Edits to a minibinder against mycofactocin radical SAM maturase

A tyrosine projected from a helix, beside a group of leucines and the open edge of a beta strand, was the landmark of this site on mycofactocin radical SAM maturase from Actinomycetota. A script edited a 64-residue minibinder against it, and each candidate was compared with the best design so far, called the reference. Every structure, gain, loss and neutral effect described here is a computational estimate, with no measurement behind it.

The target sequence, possibly a single domain of the enzyme: MSYDLLRKGLEAPICLTWEVTYECNLRCAHCLSASDHARPGELTTEEAKALIDQWAEMKVFYINVGGGEPLTRPDFFELMDYSLDNGIGVKFSTNGTLVDDAAADWIASRNYLDVQISLDGATAETNDPVRGTGSYKRARRAMERLAERGFKFKINSVLTKQNFHQLDDLYDLATGYGAELRLTRLRPSGAA

The starting binder, and first reference: MRFVLKLDENATPYIEDGDIVIRMEKEGKVVLFVDEEGDYLASFRKPNAIVRIDSDGDATIRKA

In silico complex, binder last:
Amino acid sequence: MSYDLLRKGLEAPICLTWEVTYECNLRCAHCLSASDHARPGELTTEEAKALIDQWAEMKVFYINVGGGEPLTRPDFFELMDYSLDNGIGVKFSTNGTLVDDAAADWIASRNYLDVQISLDGATAETNDPVRGTGSYKRARRAMERLAERGFKFKINSVLTKQNFHQLDDLYDLATGYGAELRLTRLRPSGAA
Amino acid sequence: MRFVLKLDENATPYIEDGDIVIRMEKEGKVVLFVDEEGDYLASFRKPNAIVRIDSDGDATIRKA
């Protein structure tokens, strides 16, 4: 009886979100006790490939990859290549701090790859309190590496009280790299 | 609660594939959406740009 939602979902391309790791670049006291690999839900390389095989069989159109920082996972590029080789497009978000020359080479040599670099301010003074000290400079360095290679990426910004006045500046920054600016949904909060 | 989209004469809106698309040929003004919590507005003024707002309220801005 209430199958209209299911039919509508089945008529659209299947797009999945996958958190490949919960590891981030930050250290906290909680991780000291869990240094023995207490990260439930993280798949081995083989388990992840088996999952991608199932997605290919289901005709998944693309995956949207997140988590903590995907590039902390050593087999990340191997898994993304596996997804692409199975006809599944890849979109991922990164803080940019691990986008060295080798990572930039990998990214810029692939088709059907959509990469967003997170930046929540047009200056370090605005961005770094939100995303971490030094993160502005490292994100800009990642953008430089991708732009030098002709790769068209997106800058993803969450509009906040701290950065809402910088929209023109964020746009100028993005277009200076040949990138688009993506603005993630302005979130209502405090309602109730 | 409500989506406020304020445009001046230099911001030409239209609907494409269910999205709101706004063309900025000249310097103009597009005021994006008031956050009910913060009561603040983000304004975009740059020329030669396309602002696209999807049904989820996310936006992209690109050079035209």

Below, residues numbered up to 64 belong to the binder, and those above 100 to the target. The landmark was Tyr171, and the binder's final strand ran alongside the target strand carrying Leu181 and Leu183.

The first candidate combined p.Glu37Asp and p.Ile61Ser. Glu37 was a loop residue with no lasting target contact, while Ile61 nestled against Leu167, Tyr171, Leu181 and Leu183 and shared a backbone hydrogen bond with Leu181. It scored far below the reference, and no reliable binding mode emerged. A small polar serine probably covered that greasy patch poorly, though the edits were not separated.

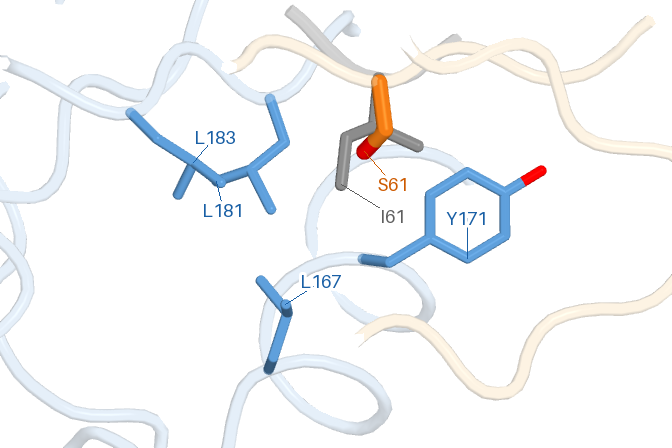
The edit p.Ile61Ser laid onto the earlier pose, with the old side chain gray, the new one orange, and target Leu167, Tyr171, Leu181 and Leu183 blue. The close-ups each come from a single predicted structure, whose polar contacts are dashed; the text follows the consensus of the predictions, so the two can differ.

Next came p.Ala49Phe with p.Asp56Trp. Ala49 rested against Tyr171 from a neighboring binder strand, and Asp56, in a loop, grazed Arg185. Computed binding went down sharply, and the binder could not be placed with any certainty. Either large ring may have crowded a spot previously filled by a short side chain.

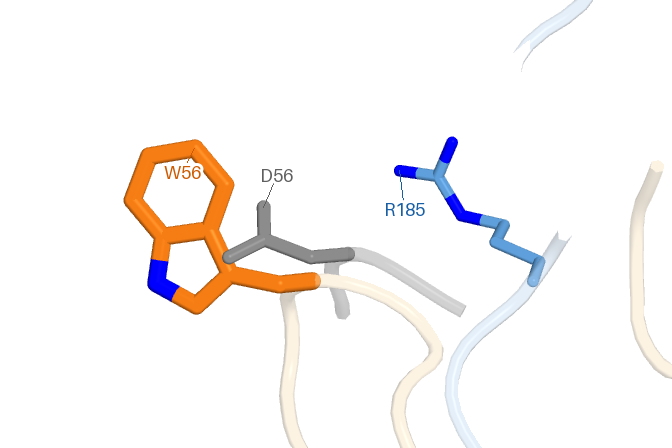
The edit p.Asp56Trp beside target Arg185.

The edit p.Ile61Asp acted alone on the isoleucine lying between Tyr171 and the leucines. It was predicted to be strongly deleterious, leaving the pose unresolved. Burying a carboxylate among nonpolar side chains costs it its water with little in return, a likely explanation here.

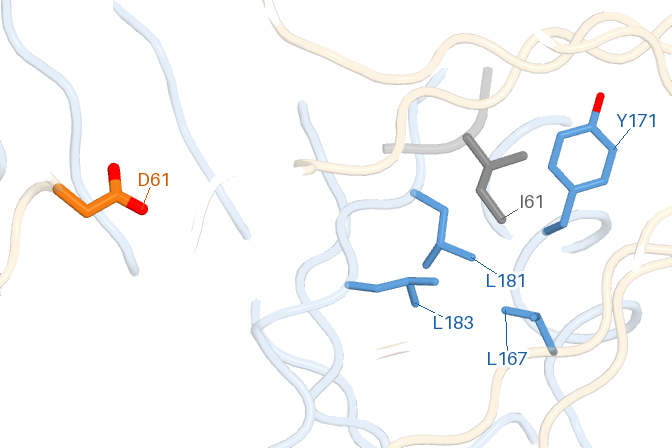
The edit p.Ile61Asp laid onto the earlier pose, among target Leu167, Tyr171, Leu181 and Leu183.

With p.Phe44Gln, the change fell on a strand residue whose ring leaned on Leu167 and Tyr171. The modelled interface deteriorated severely, and no dependable complex was found. A flexible, polar glutamine presumably could not replace a flat hydrophobic surface against this helix.

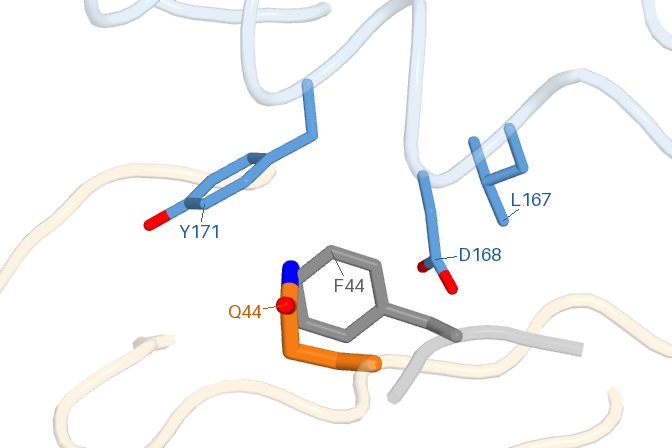
The edit p.Phe44Gln near target Leu167, Asp168 and Tyr171.

Another candidate paired p.Tyr40Asp with p.Ala42Lys. Tyr40 lay in a loop against Lys161 and Phe164, and Ala42 just brushed Leu159, Phe164 and Leu167. The pair was expected to reduce affinity greatly. Asp40 made no sustained contact, while Lys42 lay along Phe164 and Leu167 and formed a salt bridge with Asp168. The binder shifted, picking up contacts through Met1, Phe3 and Phe33 but losing the backbone hydrogen bond from Arg45 to Asp168, along with some packing on its final strand. The displacement may have cost more than the salt bridge returned.

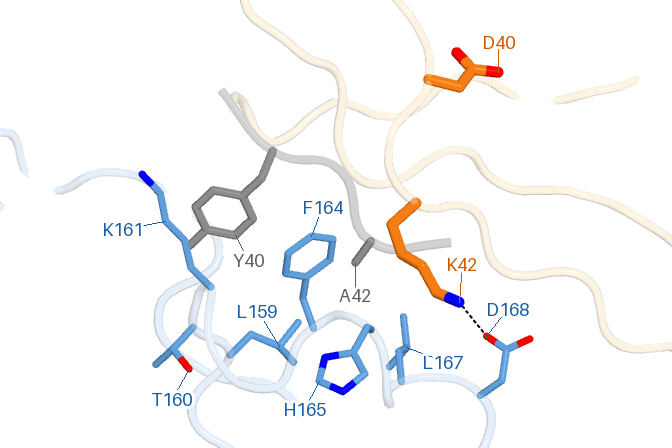
The edits p.Ala42Lys and p.Tyr40Asp, with target residues including Leu159, Lys161, Phe164, Leu167 and Asp168.

The edits p.Thr60Trp and p.Ile61Phe changed adjacent residues of the pairing strand, where Thr60 touched Arg182 and Ile61 faced Tyr171 and the leucines. This candidate scored above the reference and replaced it, so both edits were carried forward. Trp60 reached Glu180 as well as Arg182, and Phe61 kept the isoleucine's partners and backbone bond, although Ala59 lost its packing against Leu183. Phenylalanine may have filled the patch more fully, and an indole can lie favorably along an arginine, but neither edit could be credited alone.

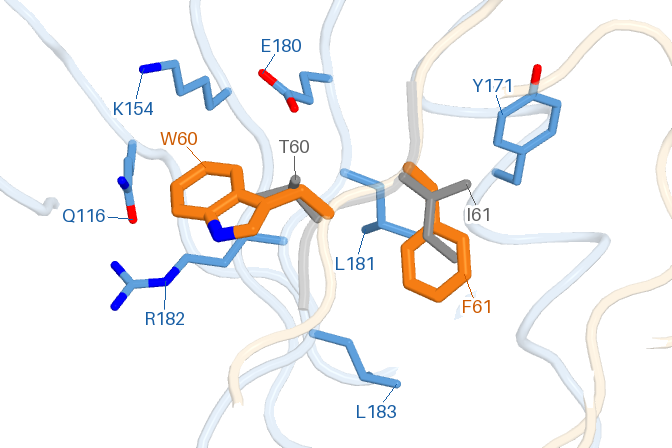
The edits p.Ile61Phe and p.Thr60Trp, with target residues including Tyr171, Glu180, Leu181, Arg182 and Leu183.

Then p.Phe61Trp enlarged the ring that met Leu167, Tyr171, Leu181 and Leu183. Computed binding dropped a long way. Tryptophan retained the same neighbors and backbone bond, so the contacts did not explain the drop; the bigger ring may simply have fitted less comfortably.

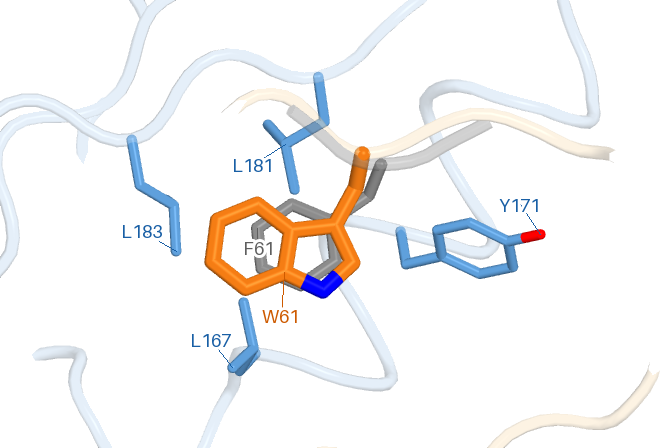
The edit p.Phe61Trp among target Leu167, Tyr171, Leu181 and Leu183.

The edit p.Asp35Met altered a loop residue that had no persistent contact with the target. The result scored well below the reference and lacked a trustworthy pose. No lost contact accounted for this. Aspartates often stabilize turns, so the binder's own shape may have suffered.

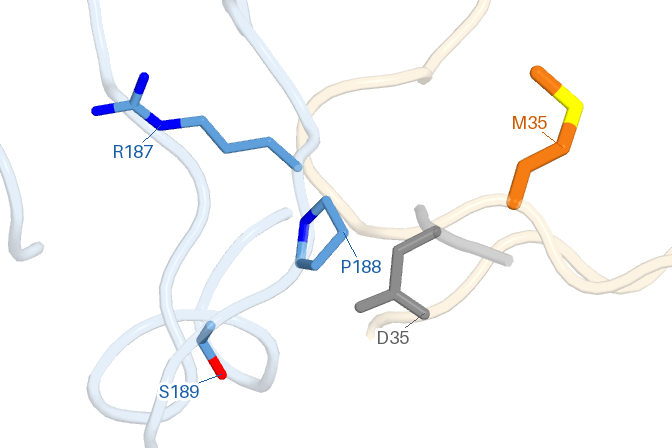
The edit p.Asp35Met laid onto the earlier pose, near target Arg187, Pro188 and Ser189.

Two basic residues changed in p.Lys46Trp and p.Arg62Leu. From its loop, Lys46 lay across Asp168 and Tyr171 and formed a salt bridge with Asp172, while Arg62 rested against Glu180. Together the edits were predicted to be highly deleterious, and the binder's placement became uncertain. Both removed positive charge beside acidic target residues, so either could have been responsible.

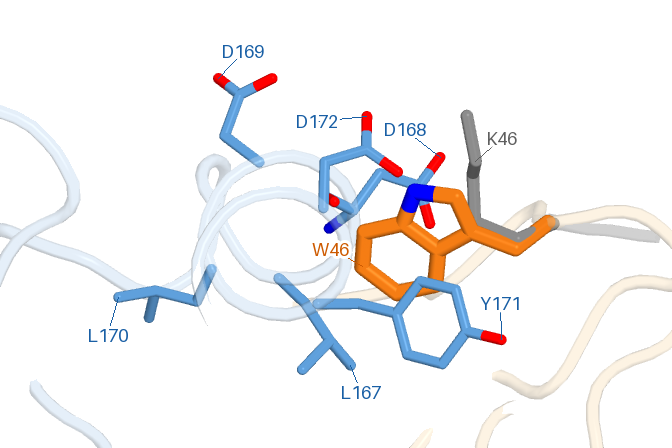
The edit p.Lys46Trp laid onto the earlier pose, beside target residues including Asp168, Tyr171 and Asp172.

In p.Lys46Ala with p.Trp60Thr, the lysine bridging to Asp172 was shortened, and the tryptophan covering Glu180 and Arg182 reverted to threonine. A large reduction in affinity was expected, with no convincing docked arrangement. Threonine had been workable in the starting design, which cast suspicion on the loss of Lys46 without isolating it.

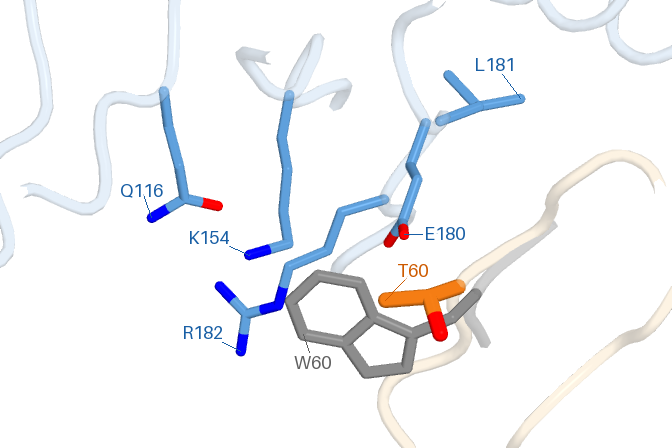
The edit p.Trp60Thr near target Gln116, Lys154, Glu180, Leu181 and Arg182.

A further candidate carried p.Tyr40Trp and p.Phe44Trp. In the reference, Tyr40 touched Thr160, Lys161 and Phe164, and Phe44 met Leu167 and Tyr171. The modelled interface deteriorated markedly. Both tryptophans kept those partners and Trp40 added Leu159, but Ala49 lost touch with Tyr171. Extra bulk, perhaps at position 44, may have disturbed the fit around the tyrosine.

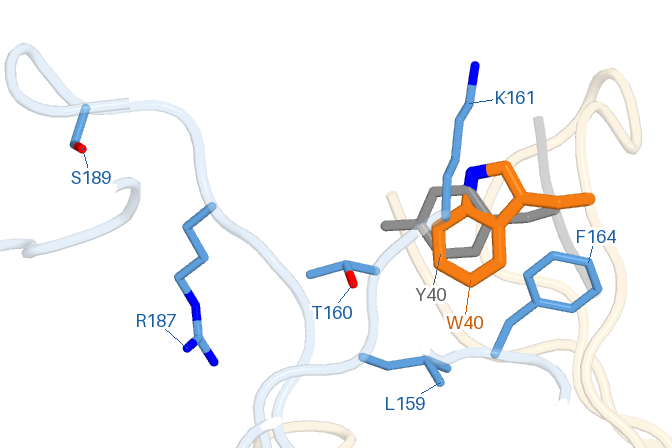
The edit p.Tyr40Trp, with target residues including Leu159, Thr160, Lys161 and Phe164.

The pair p.Asp58Glu and p.Lys63Leu flanked the middle of the pairing strand. Asp58 formed a salt bridge with Arg182 and touched Thr184, whereas Lys63 only skimmed Tyr171 and Thr175. The candidate scored far below the reference. Glu58 kept its partners and added a salt bridge to Arg187, and Leu63 remained at the fringe, so the contacts offered no clear cause.

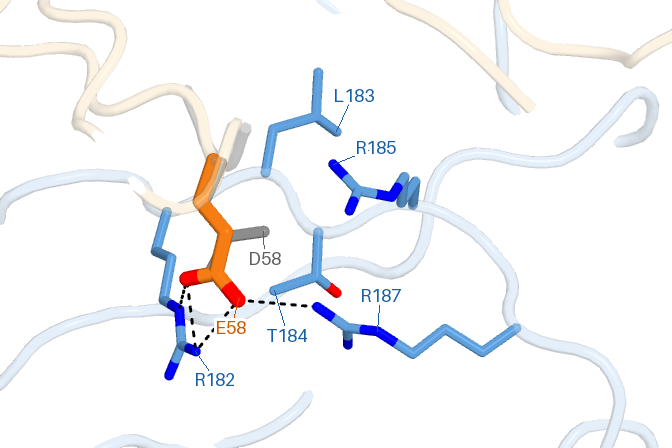
The edit p.Asp58Glu, with target residues including Arg182, Thr184 and Arg187.

The edits p.Phe44Tyr and p.Ala49Ser each added a hydroxyl to a residue touching Tyr171, with Phe44 also meeting Leu167. Computed binding went down, though less steeply than for the earlier edits at these positions. Both residues held their contacts, and Met1 gained one with Arg185. Polar groups were plausibly a poor match for this nonpolar junction, although their separate costs were unknown.

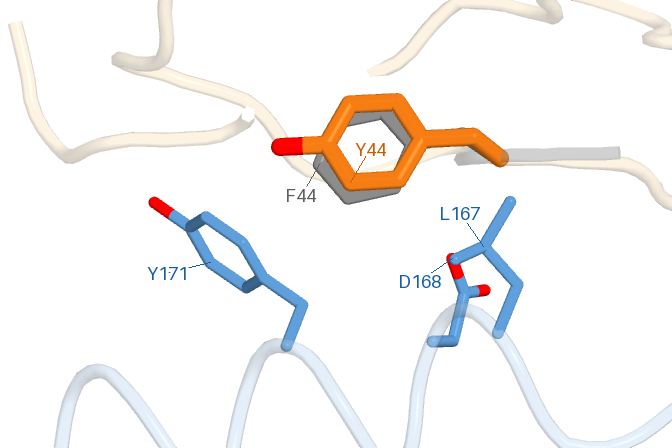
The edit p.Phe44Tyr near target Leu167, Asp168 and Tyr171.

With p.Phe61Val, a smaller hydrophobic residue replaced the ring set against Tyr171 and the leucines. The edit was expected to reduce affinity substantially. Valine kept the backbone bond and still touched Tyr171 and Leu183, but its side chain no longer met Leu167 or Leu181. New contacts from Asp58 to Arg187 and from Ala59 to Leu183 apparently could not make up for an underfilled patch.

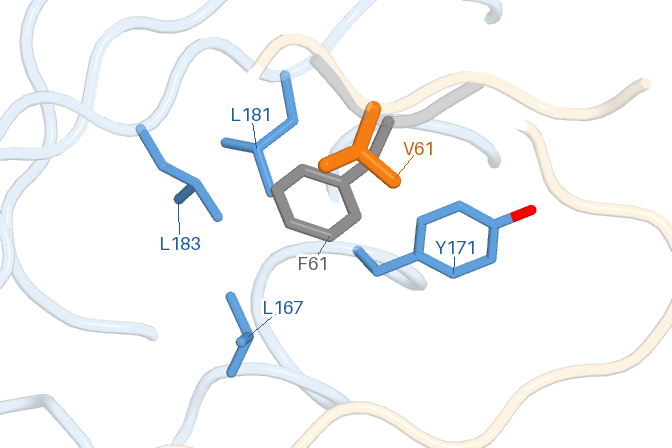
The edit p.Phe61Val among target Leu167, Tyr171, Leu181 and Leu183.

Two acids entered with p.Arg45Asp and p.Trp60Asp. Arg45 had bonded to Asp168 through its backbone, and Trp60 had covered Glu180 and Arg182. The combination was predicted to be deleterious. Asp45 preserved the backbone bond but brought negative charge close to Asp168. Asp60 formed salt bridges with Lys154 and Arg182 while sitting near Glu180, and Asp54 and Asp58 gained bridges too. Repulsion between acids and the missing indole may have outweighed these gains.

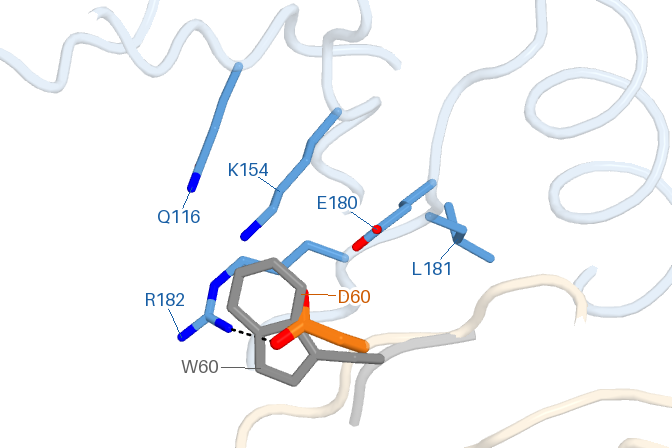
The edit p.Trp60Asp near target Gln116, Lys154, Glu180, Leu181 and Arg182.

At the binder's N-terminus, p.Met1Phe replaced a methionine that touched Leu186. The candidate scored about level with the reference and was not kept. Phe1 lay against Leu159, Thr160, Lys161, Phe164 and Arg185, and Phe33 gained Leu183. A wider footprint at this edge evidently brought no predicted advantage.

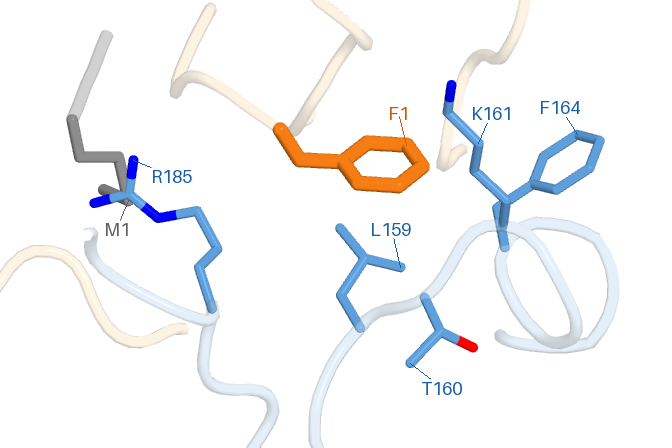
The edit p.Met1Phe, with the old binder laid onto the new pose, near target Leu159, Thr160, Lys161, Phe164 and Arg185.

The edit p.Tyr40Lys changed the loop residue lying against Thr160, Lys161 and Phe164. The modelled interface improved, and this candidate became the reference. Lys40 touched only Phe164, while Met1 now met Leu159 and Phe164, and Phe33 reached Leu183. Lysine's slender chain may have kept contact with Phe164 while leaving room for its neighbors. Aspartate here had lost that contact and tryptophan had added bulk, though both came with a second edit.

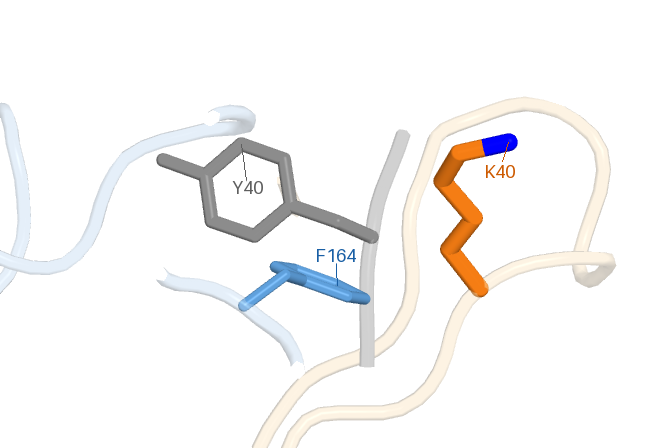
The edit p.Tyr40Lys, with the old binder laid onto the new pose, beside target Phe164.

That candidate was the best overall, carrying p.Tyr40Lys, p.Thr60Trp and p.Ile61Phe. It scored above the starting design, and its interface was predicted with confidence.

The final binder sequence: MRFVLKLDENATPYIEDGDIVIRMEKEGKVVLFVDEEGDKLASFRKPNAIVRIDSDGDAWFRKA

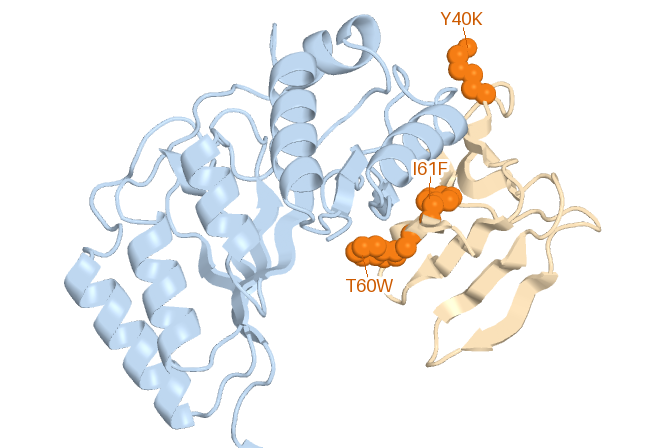
The whole final complex, with the target pale blue, the binder pale orange and the side chains that differ from the start as orange spheres.

For this target, the predictions favored a binder strand paired through its backbone with Leu181 and Leu183, and a close hydrophobic fit around Leu167 and Tyr171. Position 61 needed a nonpolar side chain of the right size: phenylalanine served in the best design and isoleucine was workable, while valine, tryptophan and aspartate fared badly. Phe44 and a small Ala49 completed that core, and every candidate that made either one larger or more polar scored lower.

Around the core, the predictions favored Lys46 facing Asp172, Asp58 and Trp60 beside Arg182, and lysine over tyrosine at position 40 next to Phe164, though only that last preference was tested alone. They also favored keeping Asp35, despite its lack of steady target contact. They argued against burying charge in the leucine patch, placing acids near Asp168 and Glu180, and assuming that extra bulk or added salt bridges would raise computed affinity.